Client: The target is an IS3 family transposase from Streptomyces, possibly just one domain, and an arginine near its N-terminus stands out at the site. How does our nanobody meet it?

Target: MSRFEFVADHRGAFGVKRLCTVLNLSRSGFCRWLKTAPARAAKQAADAALTRRICKVHAESGKTYGAKRITAELRAGGVVVNRKRVGRLMRQHAIQGRRLK

Starting nanobody: QVQLQESGGGLVQAGGSLRLSCAASGNTDGINFMGWYRQAPGKERELVAGILGDGDIYYADSVKGRFTISRDNAKNTVYLQMNSLKPEDTAVYYCAVFSLGRRSEESAYDYWGQGTQVTVSS

A model of the two together, with the target as the first chain:
């Protein structure tokens, strides 16, 4: 969770200045965080959509594909993605492949 | 890392009183907010009362003068004394704690109790 999210949710109760002081945040940092909210929401939505595709490919492989094979399969379907991003999302959701003998 | 134990809810007649308790345990060093929220059926959860780490206290307008929040710092326990209860106060009440992250100055953690039902009959 973000301290800035707490400020945004509670600014009606305690005010931005007091919340930033108590949470060791700058008010300019909070204002920048607010301005970047659309970009962060877009990134979260893209990551959620990609995670759904990763889960689908993983399940279709019988849960055997790792990040390398899942990335290759996604790219074959036209998704612009790199293995580092696929691997990160897999770790975040406890998705792993199996070693082939 | 923070565990919350809530108590004190129940059924009470209008005009009655209840006292809610919430004891925080575990890694409590970073706690900077303790408070009570409530959610009635079909409504969004709302902050009822809260204490910031600097001691500043908030009450929702609907409970001012009837509810009192207090904290026992030695026990890491927050209380909500609810007097002159009305049927409109009927809701699930949640204790919540907001704790600062140790490794990132921008990270924090919220911890929530399971909720306790408060029902005020007319």
């Amino acid at each position: 969770m973000s301290r800035f999210e707490f400020v945004a949710d509670h600014r009606g109760a305690f005010g931005v200045k007091r919340l930033c002081t108590v949470l060791n945040l700058s008010r300019s940092g909070f204002c920048r965080w607010l301005k970047t909210a659309p970009a962060r929401a877009a990134k979260q939505a893209a990551d959620a959509a990609l995670t759904r595709r990763i889960c689908k490919v993983h399940a279709e492989s019988g849960k055997t594909y790792g990040a390398k094979r899942i990335t290759a399969e996604l790219r074959a379907g036209g998704v612009v993605v790199n293995r580092k991003r696929v691997g990160r999302l897999m770790r975040q959701h406890a998705i792993q492949g199996r070693r082939l003998k | 890392q923070v565990q919350l134990q809530e108590s004190g809810g129940g059924l009470v007649q209008a005009g009655g009183s209840l006292r809610l308790s919430c004891a925080a345990s575990g890694n409590t060093d970073g706690i900077n907010f303790m408070g009570w929220y409530r959610q009635a059926p079909g409504k969004e959860r709302e902050l009822v009362a809260g204490i910031l780490g600097d001691g500043d206290i908030y009450y929702a307008d609907s409970v001012k003068g009837r509810f009192t929040i207090s904290r026992d710092n030695a026990k890491n326990t927050v209380y909500l004394q609810m007097n002159s209860l009305k049927p409109e106060d009927t809701a699930v009440y949640y204790c919540a704690v907001f704790s600062l992250g140790r490794r990132s100055e921008e990270s924090a953690y919220d911890y929530w109790g399971q909720g306790t039902q408060v029902t005020v009959s007319s």

Consultant: That is target R3, which accepts the embrace of the binder's CDR3 through backbone hydrogen bonds. CDR1 and CDR2 cover a helical patch including target F6, F14, R18 and V22. Numbering runs sequentially along each chain, without an antibody scheme. All structures and outcomes here are computed predictions, plausible but unverified by measurement.

Client: What about changing the binder's N to K at position 32 and E to Y at position 106?

Consultant: This mutant ranks higher and becomes the current lead. K32, in CDR1, still rests against target V22 and L23. Y106, in CDR3, keeps the backbone bond to target R3 and contact with F4, and adds L25. Its ring may suit those greasy neighbours, though either change could be responsible.

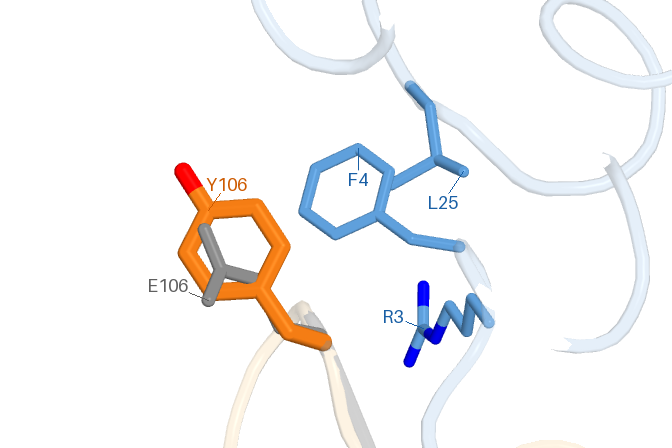
E to Y at position 106 beside target R3, F4 and L25, with the old side chain gray, the new orange and the target blue. These views use one predicted model apiece and draw its polar contacts as dashes; the discussion ignores those that don't recur across predictions.

Client: And L to R at position 100, with S to M at position 107?

Consultant: The pair ranks lower. Binder R100 touches target R3 as the leucine does, but brings positive charges together, a likely cost. M107 retains the backbone bond to that arginine.

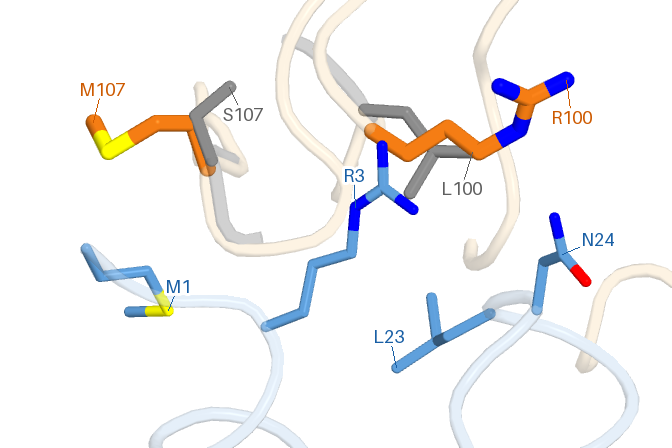
L to R at position 100 and S to M at position 107, near target M1, R3, L23 and N24.

Client: D to E at position 56, with S to F at position 104?

Consultant: The ranking hardly moves, so the lead stays. In CDR2, the longer acid preserves contact with target F14 and the salt bridge to R18. Binder S104 only grazes target R3 in the lead, and phenylalanine finds no lasting partner.

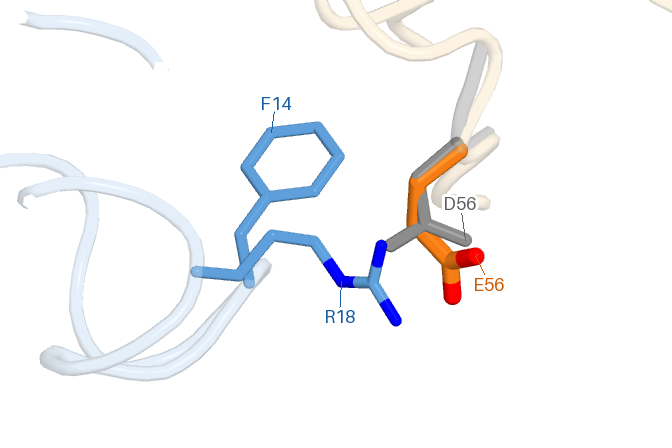
D to E at position 56, beside target F14 and R18.

Client: L to I at position 52, and Y to R at position 58?

Consultant: That ranks far lower. Binder L52 reaches target F14, R18, L19 and V22; isoleucine, branching nearer the backbone, reaches only F14. Binder D54 also loses target V22 and its bridge to R18. Binder R58 keeps target A13 and F14, adding a bond to A13's backbone. I suspect the poorer fit at 52 matters.

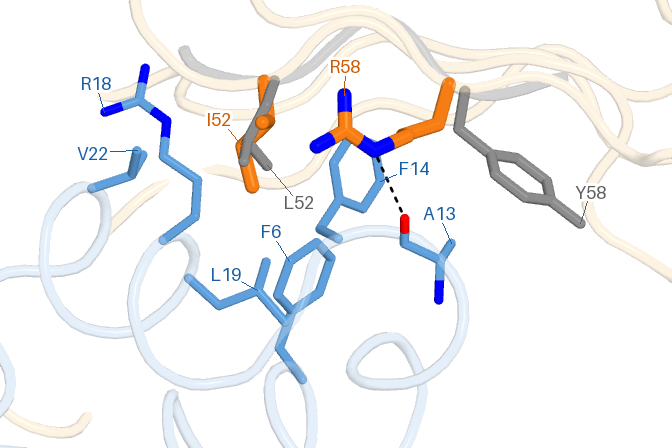
L to I at position 52 and Y to R at position 58, among target F6, A13, F14, R18, L19 and V22.

Client: L to N at position 52, plus D to S at position 56?

Consultant: Far lower than the current lead. Polar N52 retains only target V22, and S56 gives up target F14 and the bridge to R18. The binder settles differently, gaining contacts elsewhere while CDR1 loses target F6, V22 and L23.

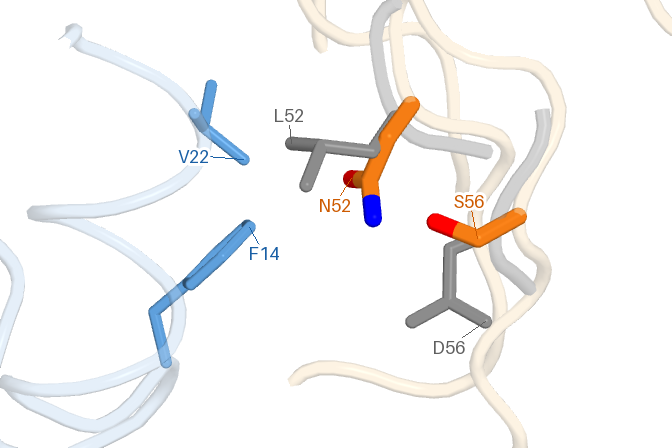
L to N at position 52 and D to S at position 56 near target F14 and V22, with the old binder overlaid on the new pose.

Client: L to A at position 52, with L to N at position 100?

Consultant: This mutant falls far lower too. No reliable placement emerges, so its contacts are unreadable. Alanine presumably leaves a gap in the target's hydrophobic patch, though shrinking the leucine beside target R3 may contribute.

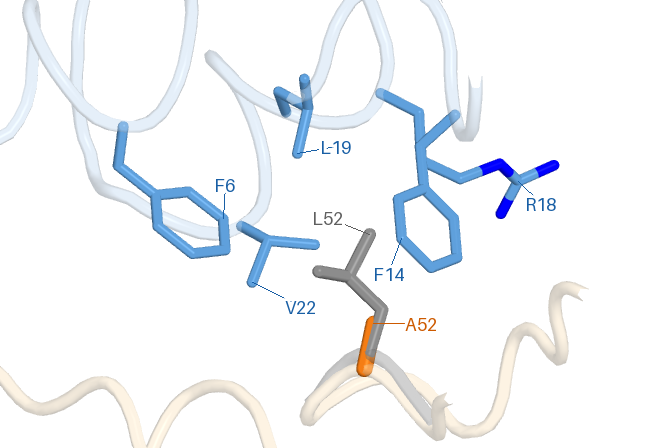
L to A at position 52, overlaid on the earlier pose beside target F6, F14, R18, L19 and V22.

Client: Y to F at position 106, and S to W at position 107?

Consultant: Together they rank lower. Both keep their backbone bonds to target R3. Binder F106 trades target L25 for S2, and W107 leans on target M1 and S2. Meanwhile binder F98 loses target L23 and binder D110 loses target M1, perhaps because the bulky tryptophan displaces the loop.

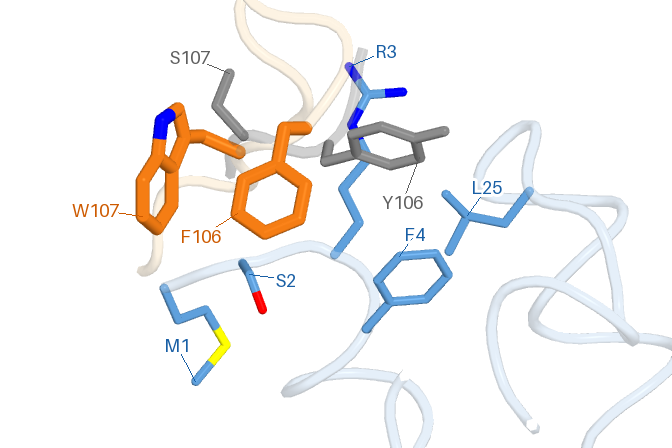
Y to F at position 106 and S to W at position 107, with target M1, S2, R3, F4 and L25.

Client: Y to D at position 106, with D to P at position 110?

Consultant: The result ranks lower. The short acid holds target R3 and F4 but misses L25. Proline scarcely reaches target M1, which the aspartate touches, and binder F98 leaves target L23. Thinner hydrophobic contact may explain it.

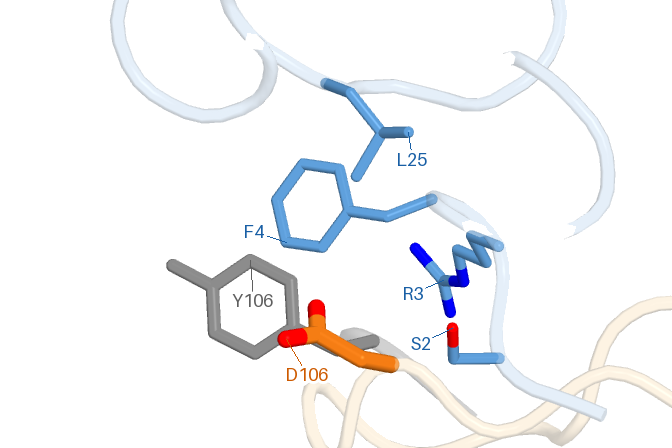
Y to D at position 106, near target S2, R3, F4 and L25.

Client: Y to R at position 58, and Y to E at position 106?

Consultant: It ranks below the current lead. Binder R58 keeps target A13 and F14 and bonds to A13's backbone, but sits near target R18, which probably repels it. Binder E106 merely brushes the target's N-terminus, giving up F4, L25 and the backbone bond to R3.

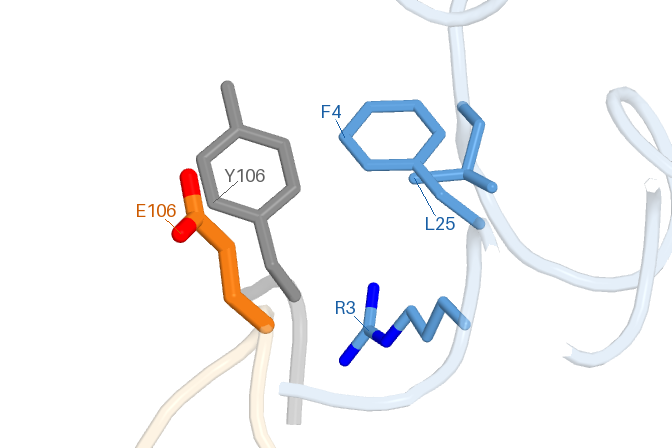
Y to E at position 106, near target R3, F4 and L25.

Client: D to N at position 54, with A to S at position 108?

Consultant: They rank about level, leaving the lead in place. Neutral N54 keeps target V22 but loses the bridge to R18. S108 still bonds to target M1 but leaves R3, and binder Y106 loses its hold on target R3 and F4. New contacts, binder F98 with target R3 and binder D110 with target M1's backbone, may compensate.

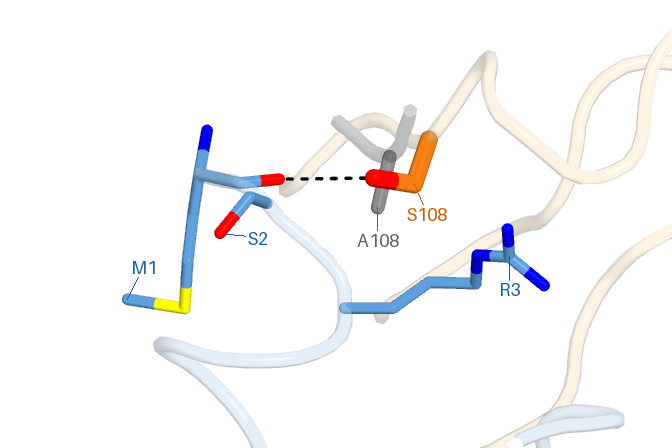
A to S at position 108, beside target M1, S2 and R3.

Client: F to A at position 98, again with A to S at position 108?

Consultant: Here the ranking is lower. Binder F98, in CDR3, spans target M1, F6 and L23, whereas alanine reaches only F6. S108 keeps the alanine's contacts with target M1 and R3, so the missing bulk at 98 is the likelier cause.

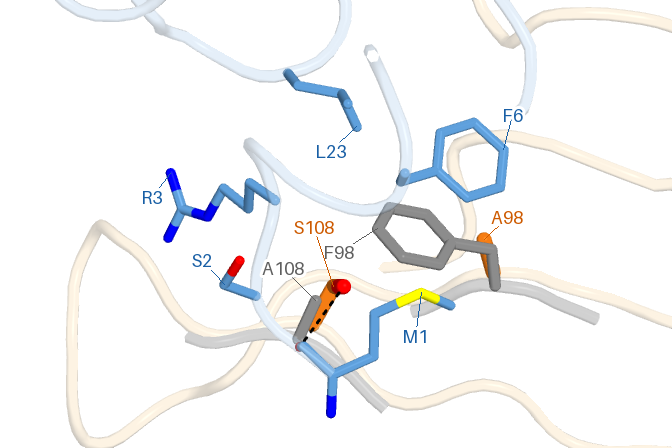
F to A at position 98 and A to S at position 108, with target M1, S2, R3, F6 and L23.

Client: D to E at position 56, with L to V at position 100?

Consultant: Essentially a tie, and neither is kept. Glutamate again holds target F14 and bridges to R18, while valine touches target R3 as leucine does.

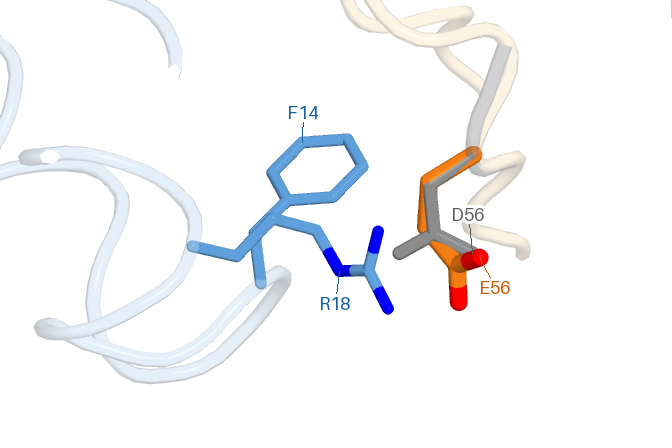
D to E at position 56, next to target F14 and R18.

Client: F to L at position 98, and G to S at position 101?

Consultant: This one ranks higher, and both changes join the current lead. L98 still spans target M1, F6 and L23, and S101 keeps the backbone bond to target R3, although binder A108 slips off that arginine. The contacts don't explain the gain; leucine may fit more comfortably, or serine may steady the loop.

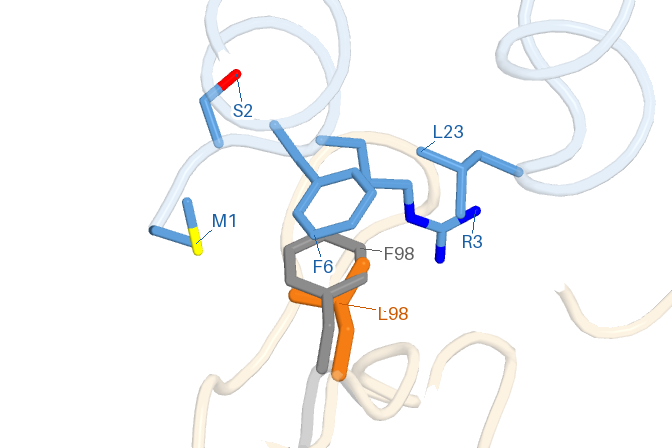
F to L at position 98, among target M1, S2, R3, F6 and L23.

Client: I to V at position 57, with Y to I at position 58?

Consultant: The mutant ranks far lower. Either residue at 57 only skims target F14, and binder I58 still meets target A13 and F14. Binder D54 loses some contact with target R18, which hardly accounts for the drop. Possibly tyrosine's flat ring covers target F14 better.

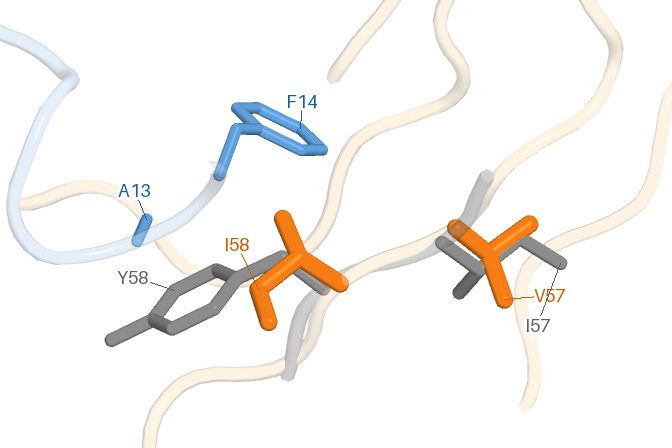
I to V at position 57 and Y to I at position 58, beside target A13 and F14.

Client: G to K at position 53, and Y to Q at position 106?

Consultant: Much the same ranking, so the lead stands. Lysine, like glycine, is marginal to target V22. Glutamine keeps target F4 and the backbone bond to R3 while losing L25, suggesting that a ring at 106 is dispensable.

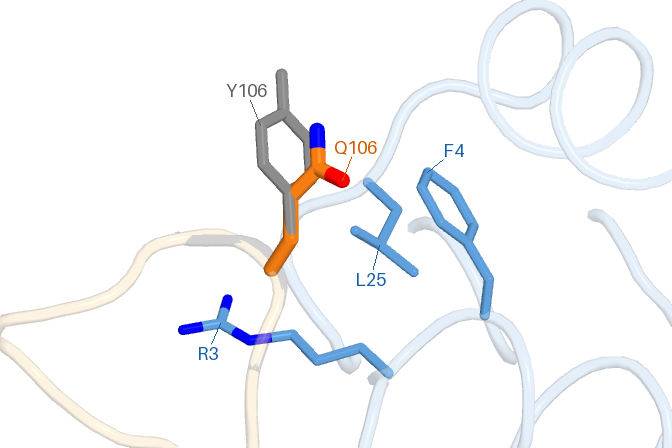
Y to Q at position 106, near target R3, F4 and L25.

Client: K to D at position 32, with Y to W at position 106?

Consultant: These rank far lower, with no trustworthy docking arrangement. Aspartate may be ill suited to the greasy target V22 and L23 that lysine touches, or tryptophan too large beside target F4 and L25. I can't separate them.

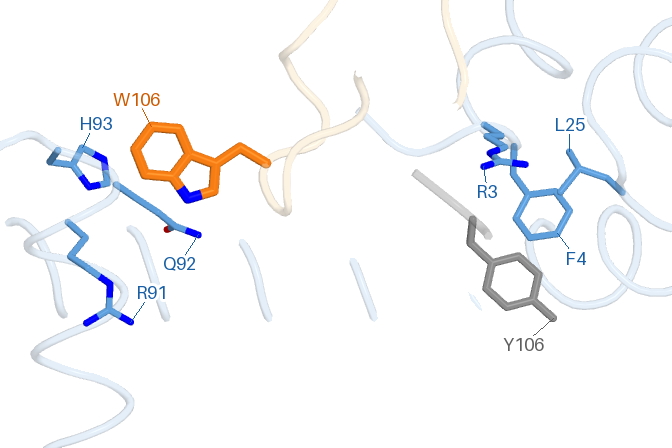
Y to W at position 106, overlaid on the earlier pose with target R3, F4, L25, R91, Q92 and H93.

Client: K to L at position 32, and D to Y at position 54?

Consultant: Lower than the current lead. Leucine keeps target V22 but loses L23, and tyrosine abandons target V22 and the bridge to R18. Binder L52 also loses target R18, and binder L98 loses target L23. Since asparagine at 54 appears tolerated, the bridge alone is an unlikely explanation.

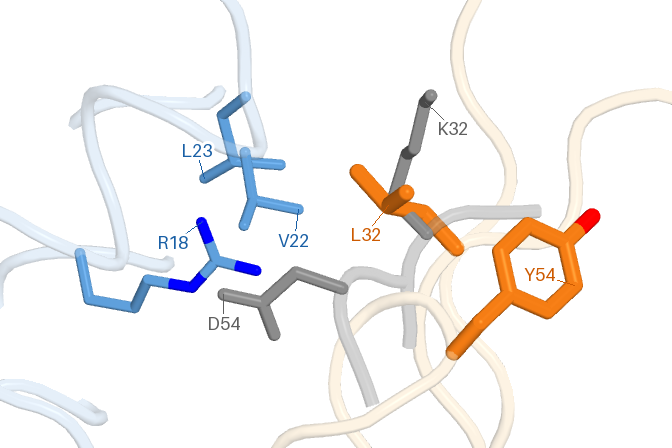
K to L at position 32 and D to Y at position 54, near target R18, V22 and L23.

Client: Which design is best overall?

Consultant: The one carrying K32, L98, S101 and Y106. It ranks far higher than the start, and its predicted interface is moderately confident.

Final nanobody: QVQLQESGGGLVQAGGSLRLSCAASGNTDGIKFMGWYRQAPGKERELVAGILGDGDIYYADSVKGRFTISRDNAKNTVYLQMNSLKPEDTAVYYCAVLSLSRRSEYSAYDYWGQGTQVTVSS

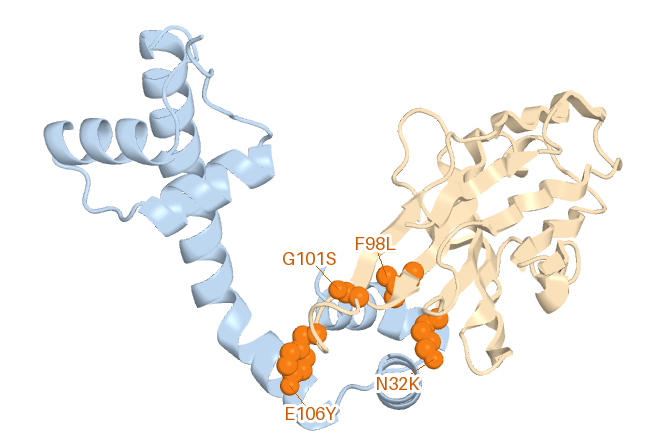
The final complex, with the target pale blue, the binder pale orange and changed side chains as orange spheres.

Client: So what does this target want?

Consultant: The predictions favor leucine at binder position 52, against target F14, R18, L19 and V22, and tyrosine at 58, over target A13 and F14. Position 98 suits a sizeable hydrophobic residue spanning target M1, F6 and L23, with leucine in the best design. Acids at 54 and 56 pair with target R18, though asparagine at 54 or glutamate at 56 seems acceptable.

They also favor CDR3 backbone bonds to target M1 and R3, tyrosine or glutamine at 106 beside target F4, and lysine at 32 along target V22 and L23. Binder F33 against target F6 and F14, and framework Y37 bonding to target H10, remain untested.

Because the changes come in pairs, the cautions are inferences: avoid replacing binder L52 or Y58, shrinking 98 to alanine, returning an acid to 106, putting tryptophan at 106 or 107, or placing arginine beside target R3 or R18.